The target was a DUF2188 domain-containing protein from Eubacteriales, represented by a short, acidic sequence that may be only one of its domains. Its site centred on an aspartate-rich loop, flanked by a strand, a helix and a second loop.

Target sequence: MNREYAVYTEDAKIDGIYDNDQMDWFTDYKEAKDFAITKAKEEGTAVYLSEVDDGDFSDRPEVY

The binder was an antibody Fv, numbered here sequentially along each chain.

Starting design: VH: QVQLVQSGAEVKKTGSSVKVSCKASGYTFTQYLMHWVRQAPGQALEWMGHFNPYESIAKYNDKFKGRVTLTVDRSMSTAYMELSSLRSEDTAMYYCKTNLGRSSYWGQGTMVTVSS VL: DIVMTQSPDSLAVSLGERATINCKSSQSLLKSLFSSNRLTWYQQKPGQPPKLLIYWGSTRASGVPDRFSGSGSGTDFTLTISSLQAEDVAVYYCQNVKSVPRTFGQGTKVEIK

This is the structural model for those sequences.
Amino acid sequence: MNREYAVYTEDAKIDGIYDNDQMDWFTDYKEAKDFAITKAKEEGTAVYLSEVDDGDFSDRPEVY
Amino acid sequence: QVQLVQSGAEVKKTGSSVKVSCKASGYTFTQYLMHWVRQAPGQALEWMGHFNPYESIAKYNDKFKGRVTLTVDRSMSTAYMELSSLRSEDTAMYYCKTNLGRSSYWGQGTMVTVSS
Amino acid sequence: DIVMTQSPDSLAVSLGERATINCKSSQSLLKSLFSSNRLTWYQQKPGQPPKLLIYWGSTRASGVPDRFSGSGSGTDFTLTISSLQAEDVAVYYCQNVKSVPRTFGQGTKVEIK
Repeated sequence: MNREYAVYTEDAKIDGIYDNDQMDWFTDYKEAKDFAITKAKEEGTAVYLSEVDDGDFSDRPEVY
Repeated sequence: QVQLVQSGAEVKKTGSSVKVSCKASGYTFTQYLMHWVRQAPGQALEWMGHFNPYESIAKYNDKFKGRVTLTVDRSMSTAYMELSSLRSEDTAMYYCKTNLGRSSYWGQGTMVTVSS
Repeated sequence: DIVMTQSPDSLAVSLGERATINCKSSQSLLKSLFSSNRLTWYQQKPGQPPKLLIYWGSTRASGVPDRFSGSGSGTDFTLTISSLQAEDVAVYYCQNVKSVPRTFGQGTKVEIK
């Protein structure tokens, strides 16, 4: 299993699908979480963190 | 393991059409955009368009408008690029690609040679 | 369309020396909500598909050696190979990933001097 973490905002969508090129990707959960918290503080908008296993996005992203 | 396998090389006459296939495996086909990129011999990479396999919506580089059609067969996890009204300058290597996570996955390429 | 212009068109560098490739965009690739640049770098060796090196202007892709680094912001970007290796002989491309069309630079060929 190849597990990665995607950090993104609503503006990463193109035609109803999140664009991989508009996300930040991590292999370390703590690194992803720290990035998401920082991004949310700086942008003042909802930031999502998704677990992605072998290219499959989890149903319930964390929100910061 | 993510893999994109393209159809074989094509030799075409000017004025005809070509349809290149790209069979995807190892990931959820409908969650990622499929891109098509071409490269004429000795030339730069050129983005042709992308296809959203979930909504079945394509976006094209206007340079190719009216000549490129992108489609998919979701049941076969296969993307298609059709280029019509072929000209000699359409001679190129054609690639499909998708970006997953921290990686970019490319097909092996399909050489299309157009002669009169 | 965002035009991507690379310089130089070709570059000869001695083994172990630094190679520097520049990429300029006709519009800012900076995302206004967060200071991140929508720019990727690809490496392409003869007879092979391109390989992703750097995304977001400065983040190395999975499996990319530390000698590759990306820098710059807005409209001016740099790919640096800190100590050129024989296997780094390739053509390097920058790509706009901010908007459609996802335009590429013309490429920079890196050779061993």

All structures and changes in binding were computed, and none was checked by measurement. Initially, the heavy chain lay along the target loop from D15 to D21 and reached target G55 and F57. The light chain met target D19 to D24 and the helix bearing F35, K39 and E43. Each candidate was built on the best design so far, the incumbent, and compared with it.

Introducing heavy Y54K into CDR-H2 left the predicted affinity essentially unchanged. The tyrosine had made no steady contact, whereas the lysine hydrogen-bonded to the backbone of target G16. Light L33 meanwhile lost its packing against target E43, which may have offset the new bond. The starting design remained the incumbent.

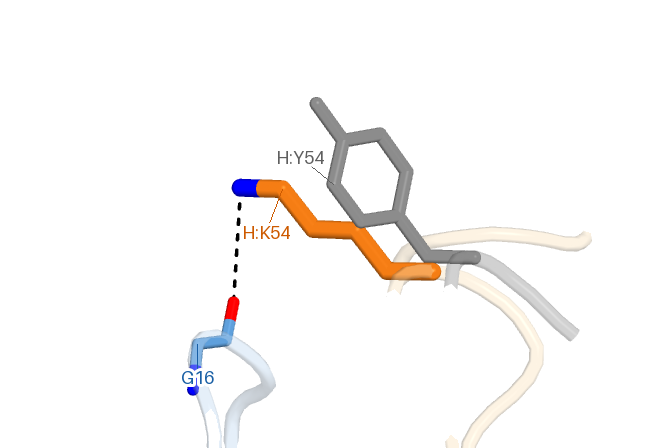
Heavy Y54K is shown beside target G16, with the old side chain in gray, the new in orange and the target in blue. Only one of the repeated predictions is pictured each time, with dashes for its possible hydrogen bonds; the text counts only contacts that most of the models share.

With heavy Y32D in CDR-H1, the modelled interface was worse than the incumbent's. The tyrosine had packed against target G55 and F57 and hydrogen-bonded to the G55 backbone. The mutant could not be placed reliably, so repulsion from nearby target D56 was only a possible explanation. The mutation was discarded.

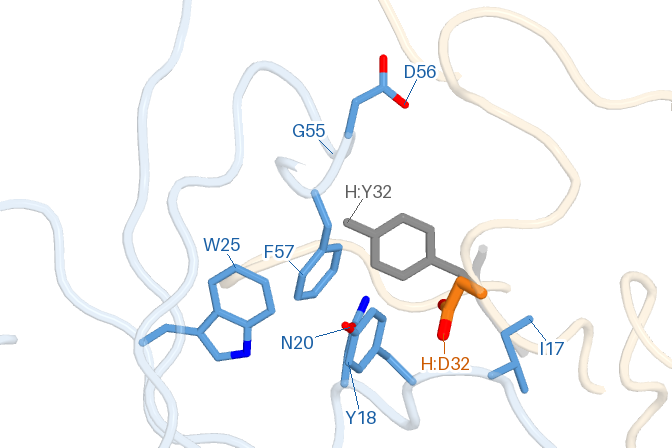
Heavy Y32D is shown with target residues including G55, D56 and F57.

Swapping light S36Y into CDR-L1 produced a stronger predicted binder. The serine had had no consistent partner, but the tyrosine packed against target D24, F26 and F35, probably covering an aromatic patch that serine was too small to reach. Nearby, light S32 gained hydrogen bonds to target K39 and E43, and the light L33 backbone gained one to E43. This candidate became the incumbent.

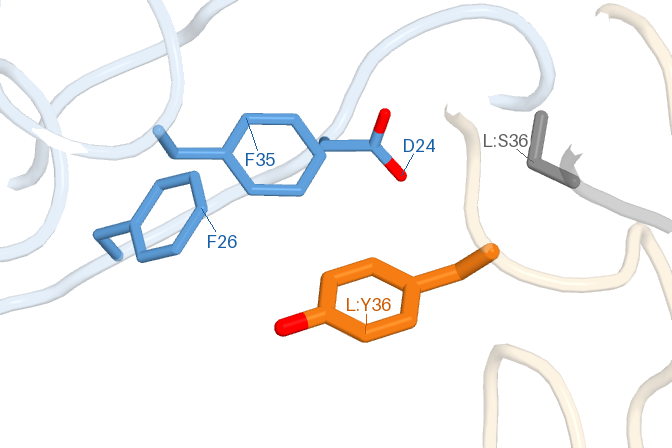
Light S36Y is shown with target D24, F26 and F35.

At the same position, light Y36R lowered the predicted affinity. Arginine formed a salt bridge with target D24 but gave up the ring's packing against D24, F26 and F35. Contacts also shifted elsewhere, with heavy R102 no longer packing against target E4 and T27. Even on this acidic target, a charge pair seemed a poor exchange for aromatic contact, and the tyrosine was kept.

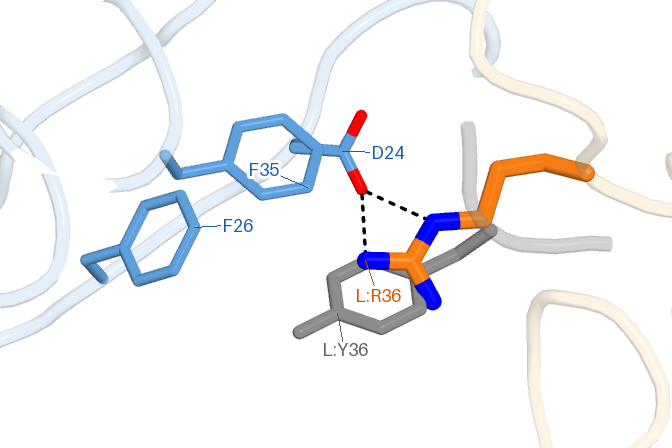
Light Y36R is shown with target D24, F26 and F35.

For heavy K59D in CDR-H2 together with light R102Y in CDR-L3, the computed interface was poorer than the incumbent's. Heavy K59 had rested against target I14, and light R102 had formed salt bridges with target D19 and D21. No dependable pose emerged for the mutant. Removing two positive charges and adding a negative one plausibly suited the acidic loop badly, although the two mutations could not be judged separately. Neither was retained.

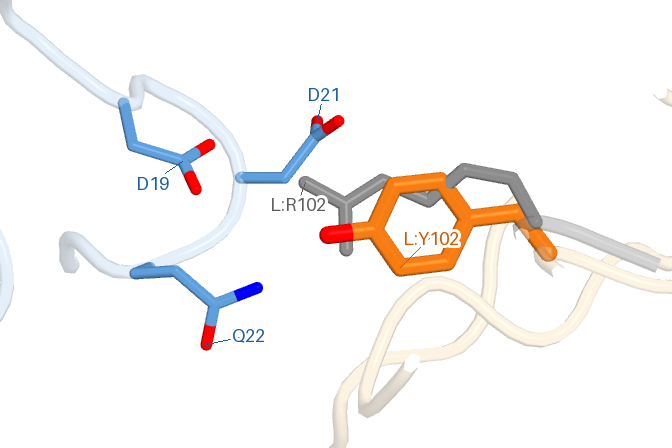
Light R102Y is shown with target D19, D21 and Q22.

With light S32L and light R38K swapped into CDR-L1, the predicted binding was far weaker. The serine had hydrogen-bonded to target K39 and E43, while the arginine had bonded to the backbone of target D21 and M23 and paired with D24. Leucine lacks a hydroxyl, and lysine cannot reproduce the spread of hydrogen bonds offered by a guanidinium group. Either loss could have mattered, but the mutant's pose was too uncertain to tell, and the incumbent stood.

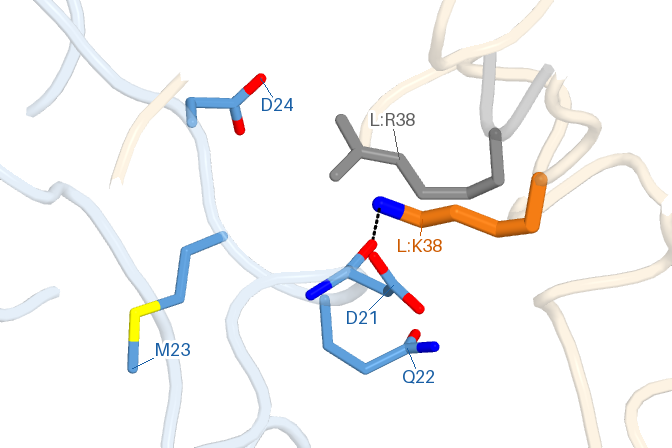
Light R38K is shown with target D21, Q22, M23 and D24.

Introducing light W56M into CDR-L2 increased the predicted affinity. Tryptophan had packed against target W25, whereas methionine packed against both D24 and W25, perhaps because a flexible chain fitted the strand better than a rigid ring. Heavy R102 also gained a salt bridge with target E4, and a backbone hydrogen bond to target N20 passed from heavy G101 to heavy N99. The methionine was carried forward.

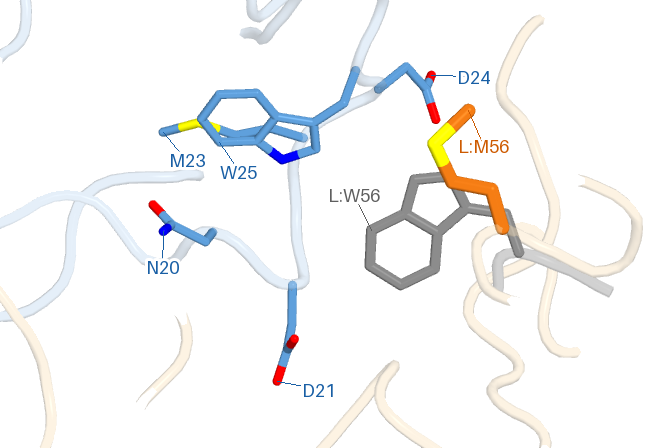
Light W56M is shown with target N20 to W25.

The interface modelled for heavy L33I, in CDR-H1, was about equal to the incumbent's. Both isomers packed against target D19, suggesting that the position of the branch mattered little here. A new contact between light L33 and target E42 brought no evident benefit, and the leucine stayed.

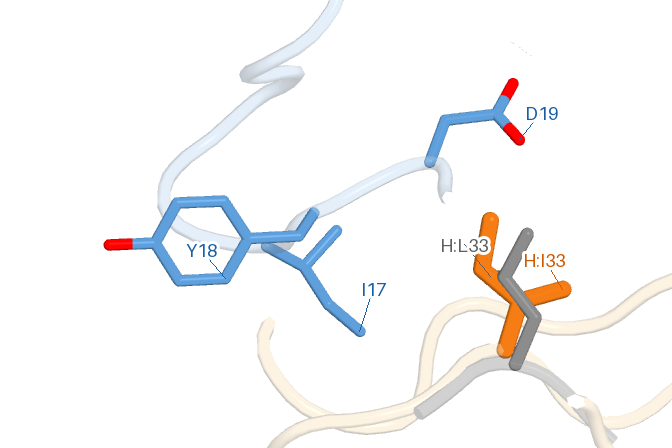
Heavy L33I is shown with target I17, Y18 and D19.

Swapping light Y36W into CDR-L1 gave a weaker predicted binder. The tyrosine had packed against target D24, F26 and F35 and made a backbone hydrogen bond with D24. Tryptophan kept F35 but otherwise lay against target V7, Y8, T9 and K39, and heavy R102 lost its backbone bond and packing with target E4. The larger ring apparently did not fit where tyrosine had, and it was rejected.

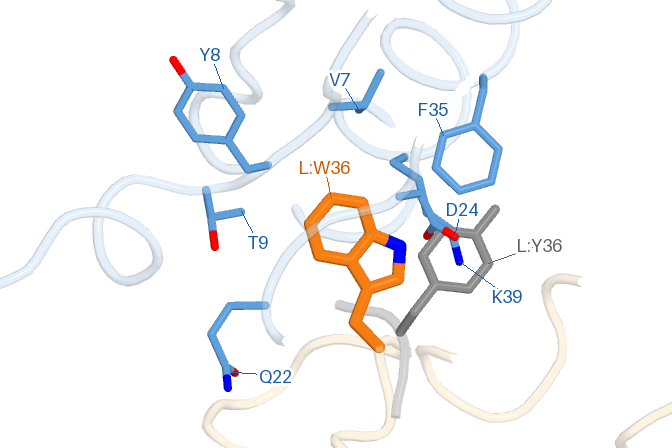
Light Y36W is shown, with the old binder laid onto the new pose, beside target residues including V7 to T9, D24, F35 and K39.

Introducing heavy Y32Q in CDR-H1 and heavy Y54Q in CDR-H2 raised the predicted affinity. Heavy Y32 had packed against target N20 and G55 and bonded to the G55 backbone, whereas glutamine only grazed those residues. Heavy position 54 went from marginal contact with target D15 and G16 to none that persisted. These losses did not explain the gain, which may have arisen elsewhere: heavy L100 now packed against target G55, and the backbone bond to target N20 returned from heavy N99 to heavy G101. Both glutamines entered the incumbent, with neither credited alone.

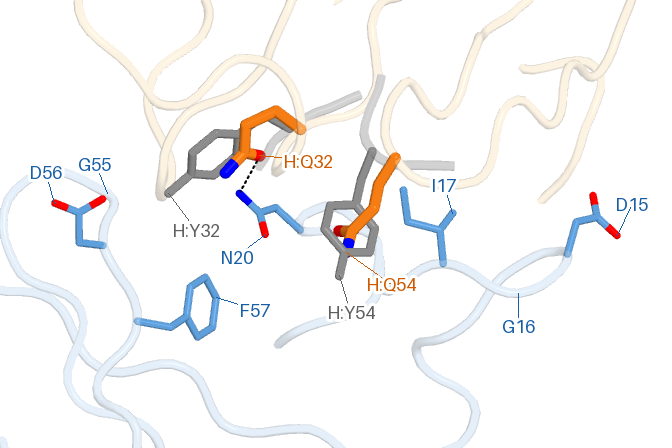
Heavy Y32Q and heavy Y54Q are shown with target residues including D15, G16, N20 and G55.

With heavy N99D in CDR-H3 and light V100L in CDR-L3, the computed interface was better than the incumbent's. The local contacts hardly accounted for this. Heavy N99 had hydrogen-bonded to target D21, and aspartate instead put a like charge beside it. Light V100 had lacked a steady contact, and leucine merely brushed target I14. Indirect changes may have contributed, since heavy Q32 gained a bond to the target G55 backbone, and heavy L100 and R102 gained packing against target D54 and N20, respectively. The pair was carried forward.

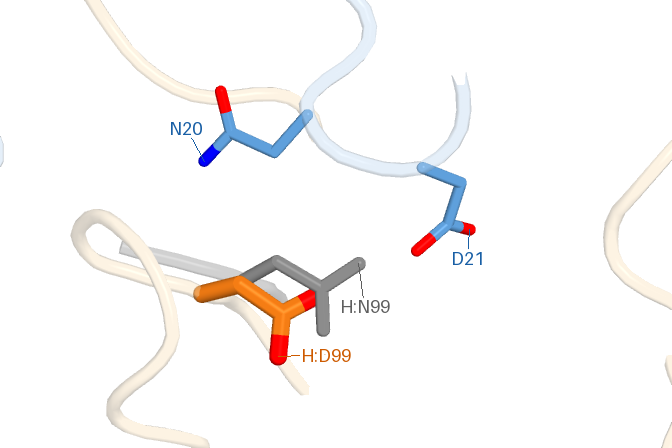
Heavy N99D is shown with target N20 and D21.

With light R102K swapped into CDR-L3, the candidate was expected to bind much like the incumbent. Lysine preserved the salt bridges with target D19 and D21, although it lost the arginine's packing against D21. Positive charge thus appeared more important here than the shape of the group carrying it. The arginine was left in place.

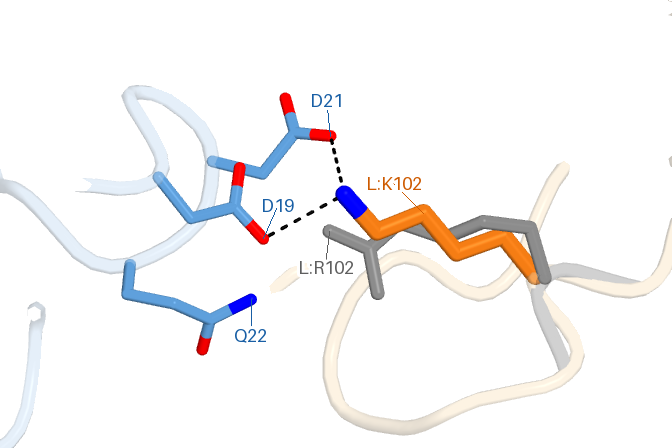
Light R102K is shown with target D19, D21 and Q22.

Introducing heavy E55K into CDR-H2 made little difference to the predicted affinity. The glutamate had only skimmed target D15, and the lysine packed against it without forming a salt bridge. This may explain why a seemingly attractive charge reversal achieved so little. It was not adopted.

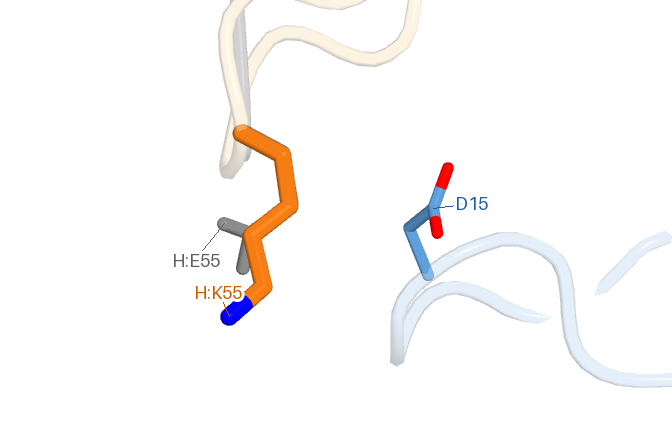
Heavy E55K is shown with target D15.

For light F34Y in CDR-L1, the modelled interface was on a par with the incumbent's. Both rings packed against target F35, T38, K39, E42 and E43, and the backbone hydrogen bonds with K39 and E43 persisted. The added hydroxyl found no new partner, so the shared ring seemed sufficient, and phenylalanine was retained.

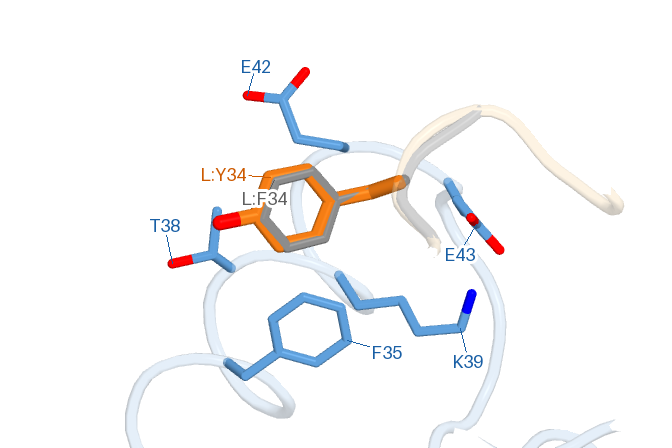
Light F34Y is shown with target F35, T38, K39, E42 and E43.

Swapping heavy K59G into CDR-H2 left predicted binding about level with the incumbent's. The lysine's salt bridge with target D15 gave way to a faint contact, and light K31 lost its salt bridge with target D11. New hydrogen bonds, from heavy H50 to target D15 and from light K31 to target Q22, may have compensated. The incumbent was unchanged.

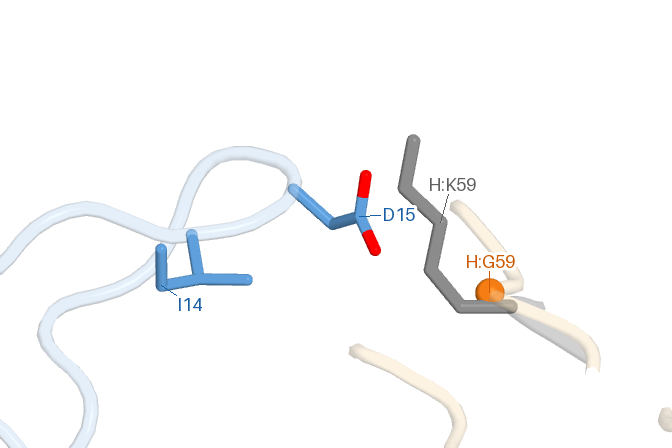
Heavy K59G is shown with target I14 and D15.

The best design overall therefore carried heavy Y32Q, Y54Q and N99D with light S36Y, W56M and V100L. It was predicted to bind far better than the starting design, and its interface was modelled with confidence.

Final design: VH: QVQLVQSGAEVKKTGSSVKVSCKASGYTFTQQLMHWVRQAPGQALEWMGHFNPQESIAKYNDKFKGRVTLTVDRSMSTAYMELSSLRSEDTAMYYCKTDLGRSSYWGQGTMVTVSS VL: DIVMTQSPDSLAVSLGERATINCKSSQSLLKSLFSYNRLTWYQQKPGQPPKLLIYMGSTRASGVPDRFSGSGSGTDFTLTISSLQAEDVAVYYCQNVKSLPRTFGQGTKVEIK

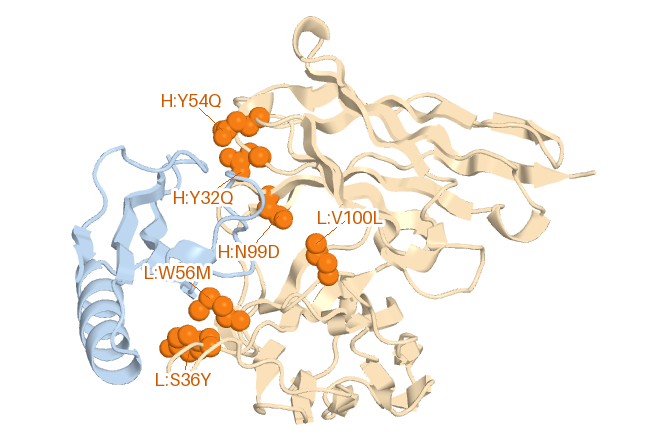
The final complex is shown with the target in pale blue, the binder in pale orange and the side chains that differ from the start as orange spheres.

Taken together, the predictions favored a binder that covered the target's aromatic surface while pairing with its acidic loop. Light position 36 was best served by tyrosine against target D24, F26 and F35, with serine, arginine and tryptophan all faring worse. Light 34 accepted phenylalanine or tyrosine along the helix, and light 56 preferred flexible methionine to tryptophan beside target D24 and W25. The models also supported arginine or lysine at light 102, opposite target D19 and D21, and keeping the hydrogen bonds of light S32 and R38, although those two were changed only together.

In the heavy chain, CDR-H3 held target E4, N20, W25 and G55 through backbone bonds and packing, while positions 33, 54, 55 and 59 each tolerated a substitution. The glutamines at heavy 32 and 54, like heavy D99 with light L100, were supported only as pairs. The predictions argued against aspartate at heavy 32, against combining heavy K59D with light R102Y, and against assuming that any added positive charge would help on an acidic target.